Designing a minibinder against an ArsR family regulator

The starting design was a 63-residue minibinder of three helices, lying against a transcriptional regulator of the ArsR family from Aminomonas paucivorans. All structures here were computed, and every effect on binding is an estimate that no experiment has tested.

Target sequence: MTEPHEPHLDLDTCTDLLKALAHPVRLRMVLALEGGERCACELADLSPCDRTTSSKHLAVLREAGIVEDRREGTRILYSLKLSCVLSMLRCVNRFADPASDPGGCACSLPKEEPQRRKES

Starting binder sequence: PREMLDFLDKILADPPEDWTGESTGLLIILSAHLFRMMGMLSDKEAQEFADYGKRLIREARNQ

Structure prediction before any mutation:
Amino acid sequence: MTEPHEPHLDLDTCTDLLKALAHPVRLRMVLALEGGERCACELADLSPCDRTTSSKHLAVLREAGIVEDRREGTRILYSLKLSCVLSMLRCVNRFADPASDPGGCACSLPKEEPQRRKES
Amino acid sequence: PREMLDFLDKILADPPEDWTGESTGLLIILSAHLFRMMGMLSDKEAQEFADYGKRLIREARNQ
């Protein structure tokens, strides 16, 4: 009955995060950062039909706390600030489009759990 | 699943200006995973939401 006053996931904070991720271009930009930093120009190529909108997309991701930027000479480099989002997106990719898994990315564990539970 | 539906309704009542037809489907898929991780949806329930979200994305691409 008396639930603890623990910090809980604030759905209002999740709203901003999810609104930022729920766009095909921004989702691709986040996935492109999986391997590390990328310059703003590289991320802009993920939306070739809209260069001005690419800058706005990155601003949305930055304001949501998903990415951060730093200046390197004449370039601006972006990296993931909220790195746990990659783990979420990998699992989401399994649910959203299993057929598009690269090289059989099976977030499901078809082998280990069933074999382990076999009556032995 | 009521909490998931209430959450979705809140966002969809006032979507961002750059919201596309695919955005609704993506939102549903992302939210289903999030609520599953929080223990608020079962795996089956989350898959059902994700399947619905995938259908919305495909429908948006066909328009």

The binder's first helix set F7 and I11 against the target helix running through L11, T15, L18 and K19. In the loop that followed, binder D18 formed a salt bridge with target R26, and binder W19 rested on target A22. The second helix ran along the middle of the site. Its S23 hydrogen-bonded to the backbone of target A22, its L30 lay among target L18, L21, A22 and V92, and its H33 met target M88, C91 and V92. The third helix reached target F95 and A96.

Each trial changed the template, meaning the best design so far, and was compared with it. Substitutions always refer to the binder.

Trial 1. With P16Y/W19D in place, the binder appeared in the prediction to underperform the template. The new tyrosine kept proline's contact with target K19 and added a hydrogen bond to the backbone of target A22. But the short, charged aspartate found no lasting partner where tryptophan had covered A22. The binder shifted, and its E17 replaced its D18 in the salt bridge to target R26. Losing the large ring may have cost more than the new bond returned, and the starting design remained the template.

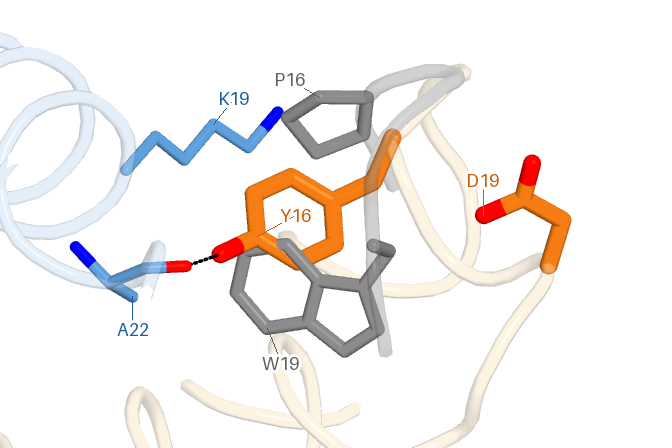
P16Y/W19D near target K19 and A22, with old side chains in gray, new ones in orange and target residues in blue. These views use one predicted model apiece and draw its polar contacts as dashes; a bond that most other predictions lack is treated as absent in the text.

Trial 2. The predicted outcome of L26I/H33Y was a gain in binding to the target. Isoleucine kept leucine's contacts with target A22, H23 and P24 and also reached target L27. Tyrosine stayed on target C91 and V92 while trading M88 for F95, and binder E17 gained a salt bridge to target K56. A branched hydrocarbon and a larger aromatic ring both plausibly suited these mostly nonpolar surfaces, though neither was tested alone. The pair entered the template.

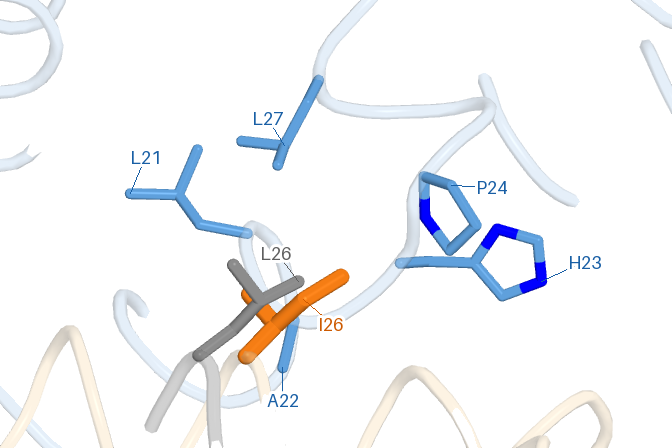
L26I beside target L21, A22, H23, P24 and L27.

Trial 3. When F7E/I26M was made, the binder was predicted to bind far worse. No reliable bound arrangement emerged, so only the old contacts offered clues. F7 had lain across target L11, T15 and L18, a largely greasy patch where a charged glutamate would probably be uncomfortable. Methionine also replaced the compact isoleucine near target A22 with a more flexible chain. The template stayed as it was.

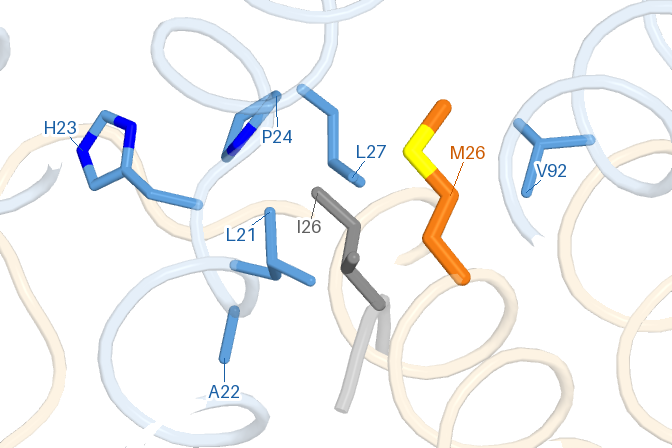
I26M with target L21, A22, H23, P24, L27 and V92.

Trial 4. Carrying K10N/I26S/Y33R, the binder appeared to fall far short of the template, and the model could not place it with confidence. Asparagine removed the charge that binder K10 had paired with target D12. Serine left little to fill the space by target A22 and L27, and arginine brought a charge to the position facing target C91, V92 and F95. Any of these could have contributed, and none was kept.

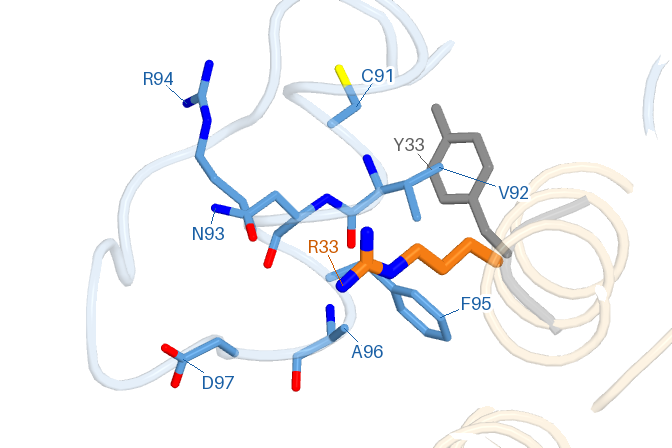
Y33R laid onto the earlier design's pose, near target C91, V92, F95 and A96.

Trial 5. For L34F/M37Q/Q47R, the computed outcome was stronger binding. Position 34 had touched target L18 in the template, and as phenylalanine it met target C14, a reasonable neighbour for a nonpolar ring. Glutamine gave up methionine's contact with target L109, arginine only grazed target F95, and the salt bridge from binder K10 to target D12 disappeared. These contacts did not readily explain the gain, but all three substitutions were carried forward.

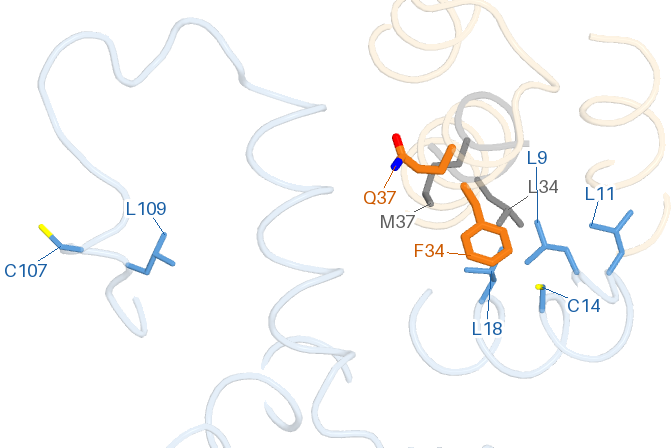
L34F/M37Q among target L9, L11, C14, L18, C107 and L109.

Trial 6. With L30R/A46V, the binder was expected to bind the target much more weakly. Its position on the target became uncertain. L30 had sat between target L18, L21 and V92, in the hydrophobic centre of the site, and burying a charge there would be costly. That seemed the likelier cause, although valine also added bulk where A46 had met target F95. Both substitutions were dropped.

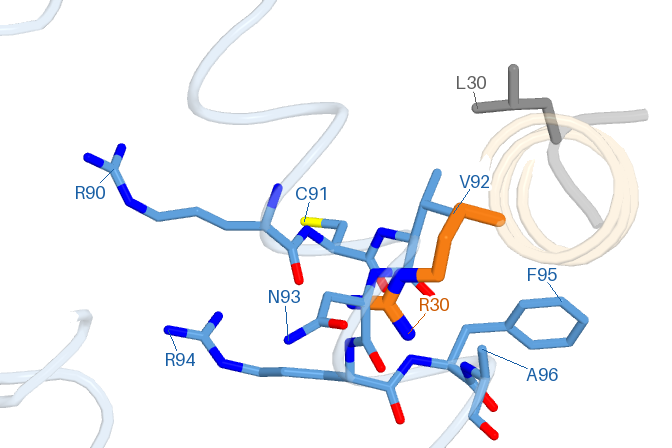
L30R laid onto the earlier design's pose, near target C91, V92, F95 and A96.

Trial 7. Once L27Y/I29L/S31T was in place, the modelled binder appeared weaker than the template. Tyrosine extended position 27 from target L18 to K19 and A22, leucine settled against target A96, and threonine, like serine, only brushed target L18. Elsewhere binder W19 gained a hydrogen bond to the backbone of target A22, but binder F7 left target L18, I11 left target T15 and D18 left target H23. Local gains may have been offset by a looser first helix and loop. The template was unchanged.

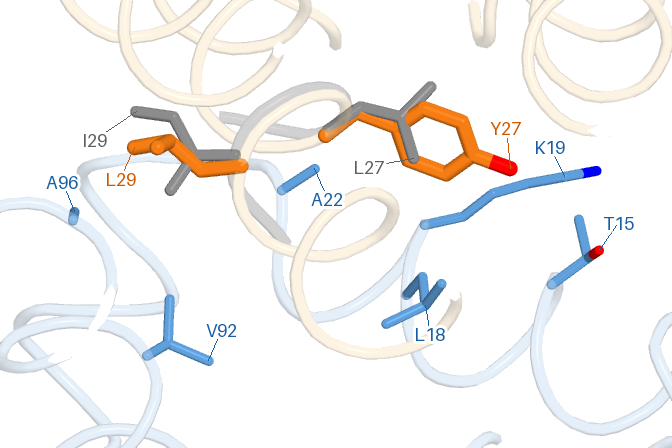
L27Y/I29L with target T15, L18, K19, A22, V92 and A96.

Trial 8. The predicted outcome of P16Y/T20Y was a loss of binding. Binder P16 had touched target K19 and binder T20 had touched target H23, and neither tyrosine held a steady contact. Binder D18 also lost its hold on target H23 and R26, although binder D14 picked up a salt bridge to target K19. Both trials containing P16Y broke the D18 salt bridge, suggesting that the rigid proline helped shape this loop. The pair was set aside.

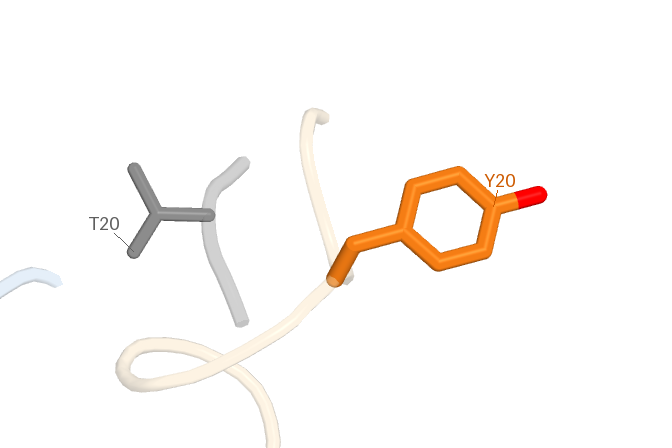
T20Y with the old binder laid onto the new pose, and no target residue close enough to be drawn.

Trial 9. When F7Y/L27Y/I29L was made, the binder was predicted to bind better. Y7 lay along target L11, D12 and T15 and hydrogen-bonded to D12, something phenylalanine's side chain could not do. Y27 again spanned target L18, K19 and A22, while L29 met target V92 and A96. Binder F35 and M40 gained contacts with target T15 and L11, respectively, as binder I11 left T15 and P16 left K19. Trial 7 had shared two of these substitutions, so the difference lay in adding F7Y, omitting S31T, or both. This design became the template.

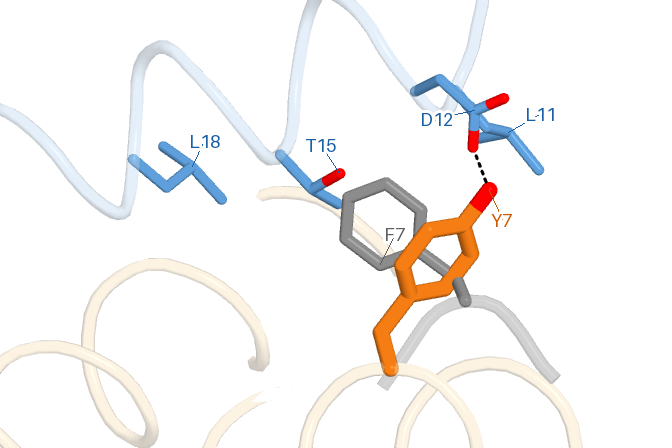
F7Y beside target L11, D12, T15 and L18.

Trial 10. With E22K/R36M/M40L in place, the binder appeared in the model to underperform the template by a wide margin. Lysine still touched target P24 and methionine still touched target F95, but leucine lost the contact that M40 had made with target L11. Binder Y7 moved its hydrogen bond from target D12 to T15, and binder D18 came off target H23. The altered charges or the shorter reach at position 40 may have unsettled the fit. Nothing was retained.

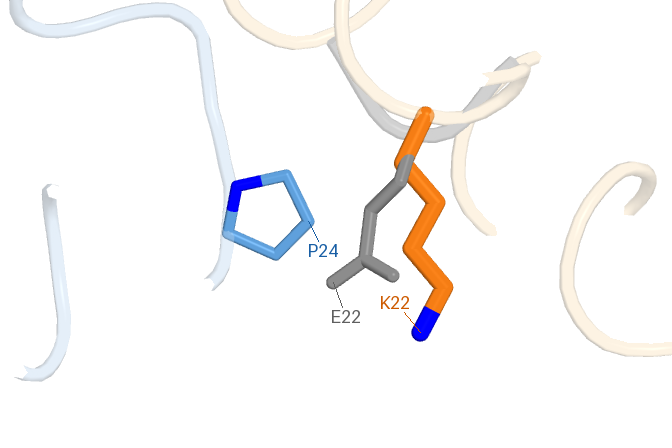
E22K next to target P24.

Trial 11. The computed outcome of E3V/Y27Q/L30V was a large loss of binding, with no dependable placement on the target. Binder E3 had had no steady partner, which pointed toward the other two changes. Glutamine removed the ring that had covered target L18, K19 and A22, and valine was probably too short to replace leucine among target L18, L21 and V92. The template stood.

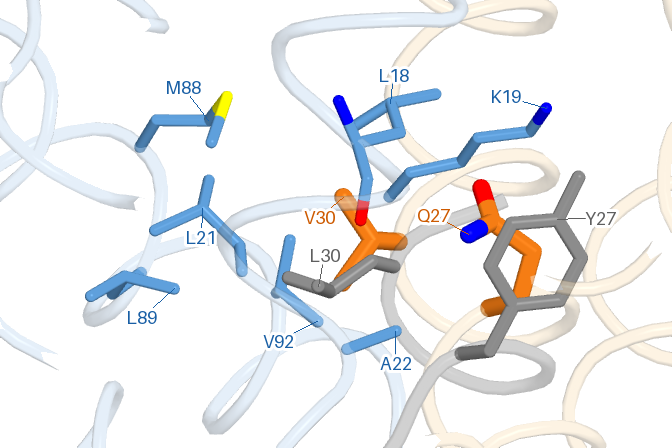
Y27Q/L30V facing target L18, K19, L21, A22 and V92.

Trial 12. Given Y7V/A32W/K44R, the binder was expected to bind far less well. Valine still met target L11 and T15 but could not hydrogen-bond to D12. Tryptophan touched target F95, as alanine had, while binder Y33 lost F95 and met target C107, perhaps displaced by its bulky neighbour. Binder M40 also left target L11. Position 44 made no steady contact with either side chain. These substitutions were discarded.

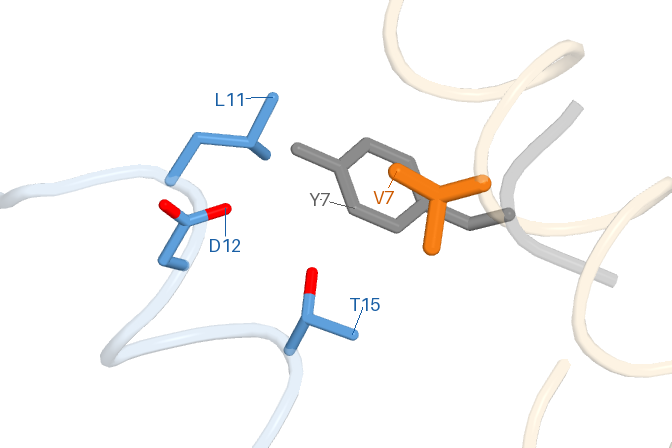
Y7V beside target L11, D12 and T15.

Trial 13. With W19R/Y27H/Y33Q, the binder appeared to be much weaker than the template in the prediction. Arginine lost tryptophan's contact with target A22. Histidine and glutamine reached the same target residues as the tyrosines they replaced, but these smaller, more polar side chains presumably covered them less well. Binder Y7 also lost its bond to target D12. New salt bridges from binder D14 and E17 to target K19 and R26 did not make up the difference, and the template was kept.

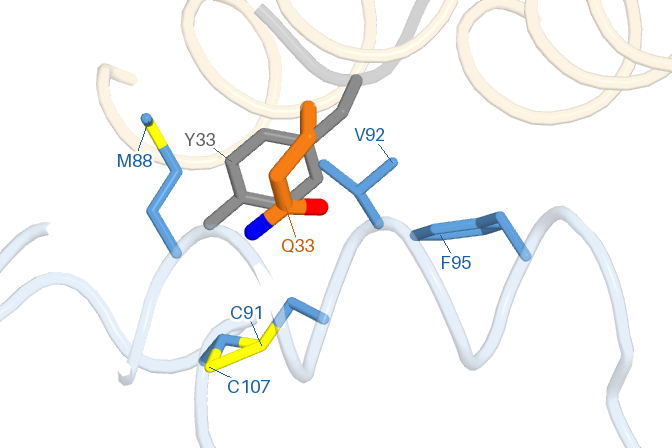
Q33, from Y33Q, near target M88, C91, V92, F95 and C107.

Trial 14. For E22M/L30I/E48S, the predicted outcome was a steep drop in binding. The model found no trustworthy complex. Binder E22 had rested on target P24, and E48 had had no steady target contact. Isoleucine is as hydrophobic as leucine but branches closer to the backbone, so it may have fitted poorly between target L18, L21 and V92. The accompanying changes left that unproven, and none was adopted.

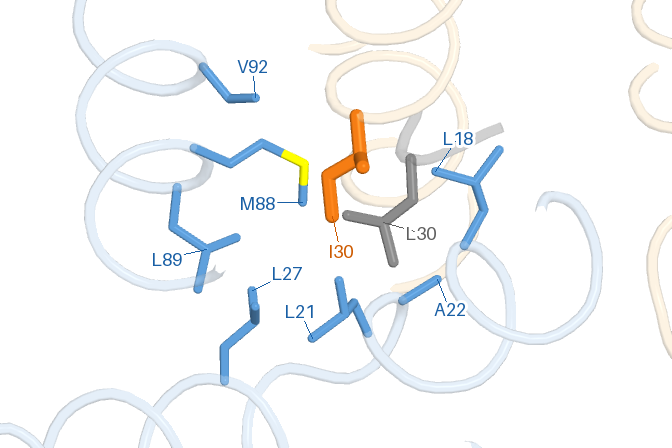
L30I among target L18, L21, A22, L27, M88, L89 and V92.

Trial 15. When S23K/S31L was made, the binder was predicted to bind far worse, again without a convincing bound position. Binder S23 had hydrogen-bonded to the backbone of target A22, a close approach that a long lysine would struggle to reproduce, especially near the positive target R26. Leucine added bulk where S31 had only skimmed target L18. Crowding at either place was plausible, and both serines stayed.

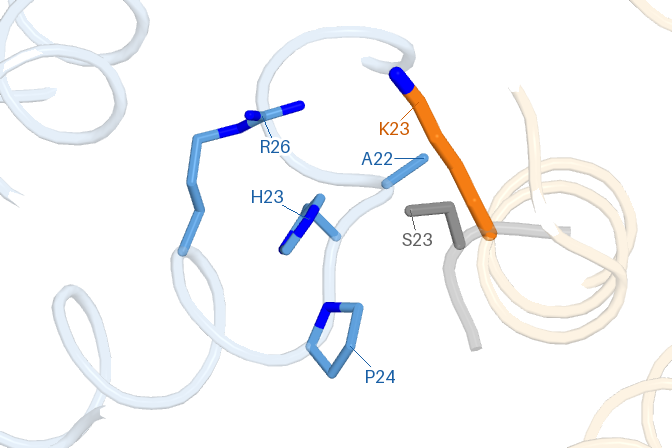
S23K near target A22, H23, P24 and R26.

Trial 16. With Y7M/A32K/F35L in place, the modelled binder appeared to trail the template badly. Methionine kept target L11 and T15 but lost the bond to D12, and leucine failed to hold F35's contact with target T15. Lysine touched target F95 while binder Y33 lost it, echoing the larger side chain at position 32 in trial 12. Binder W19 gained contacts with target K19 and A22, but these apparently did not compensate, and the substitutions were left out.

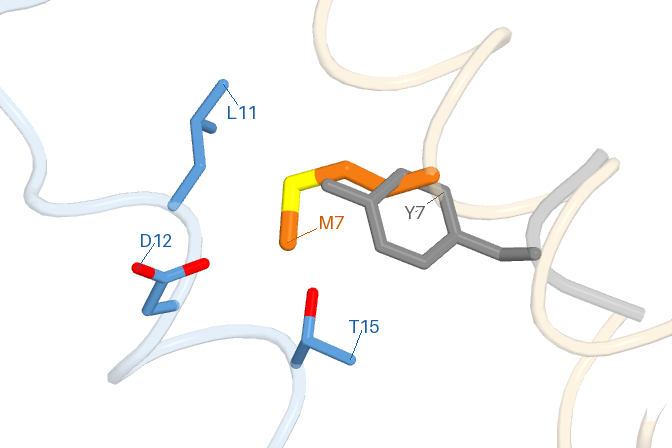
Y7M beside target L11, D12 and T15.

The best design overall was the one from trial 9, which combined F7Y/L26I/L27Y/I29L/H33Y/L34F/M37Q/Q47R. It was predicted to bind far better than the starting design, with a confidently modelled interface.

Final binder sequence: PREMLDYLDKILADPPEDWTGESTGIYILLSAYFFRQMGMLSDKEAREFADYGKRLIREARNQ

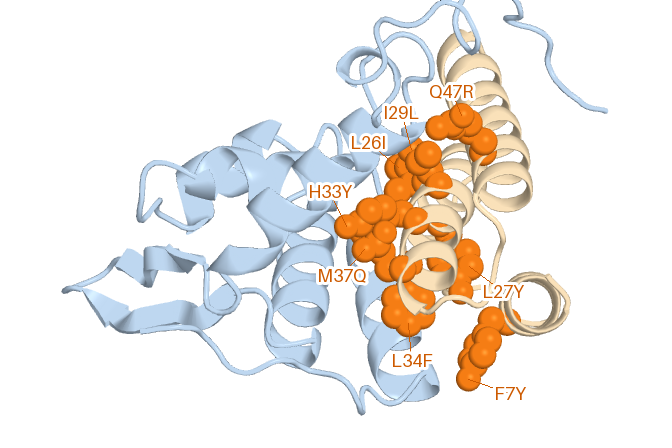
The whole final complex, with the target in pale blue, the binder in pale orange and side chains that differ from the start as orange spheres.

So what did this target want? Because substitutions always came in groups, the preferences at single positions remain inferences. The predictions favored a hydrophobic second helix, centred on leucine at binder position 30 against target L18, L21 and V92. Around it they favored isoleucine at 26 by target A22 and L27, leucine at 29 by target V92 and A96, and aromatic rings: Y27 over target L18, K19 and A22, Y33 over target C91, V92 and F95, F34 by target C14 and L18, and F35 by target T15.

At the edges, they favored a tyrosine at binder position 7 able to hydrogen-bond to target D12, with binder M40 reaching target L11. They also favored a small serine at 23 bonded to the target backbone, and a loop retaining P16, W19 and the salt bridge from D18 to target R26. The changes to avoid, by these predictions, were charging or reshaping position 30, trading interface rings for smaller or charged side chains, and adding bulk at 23, 31 or 32.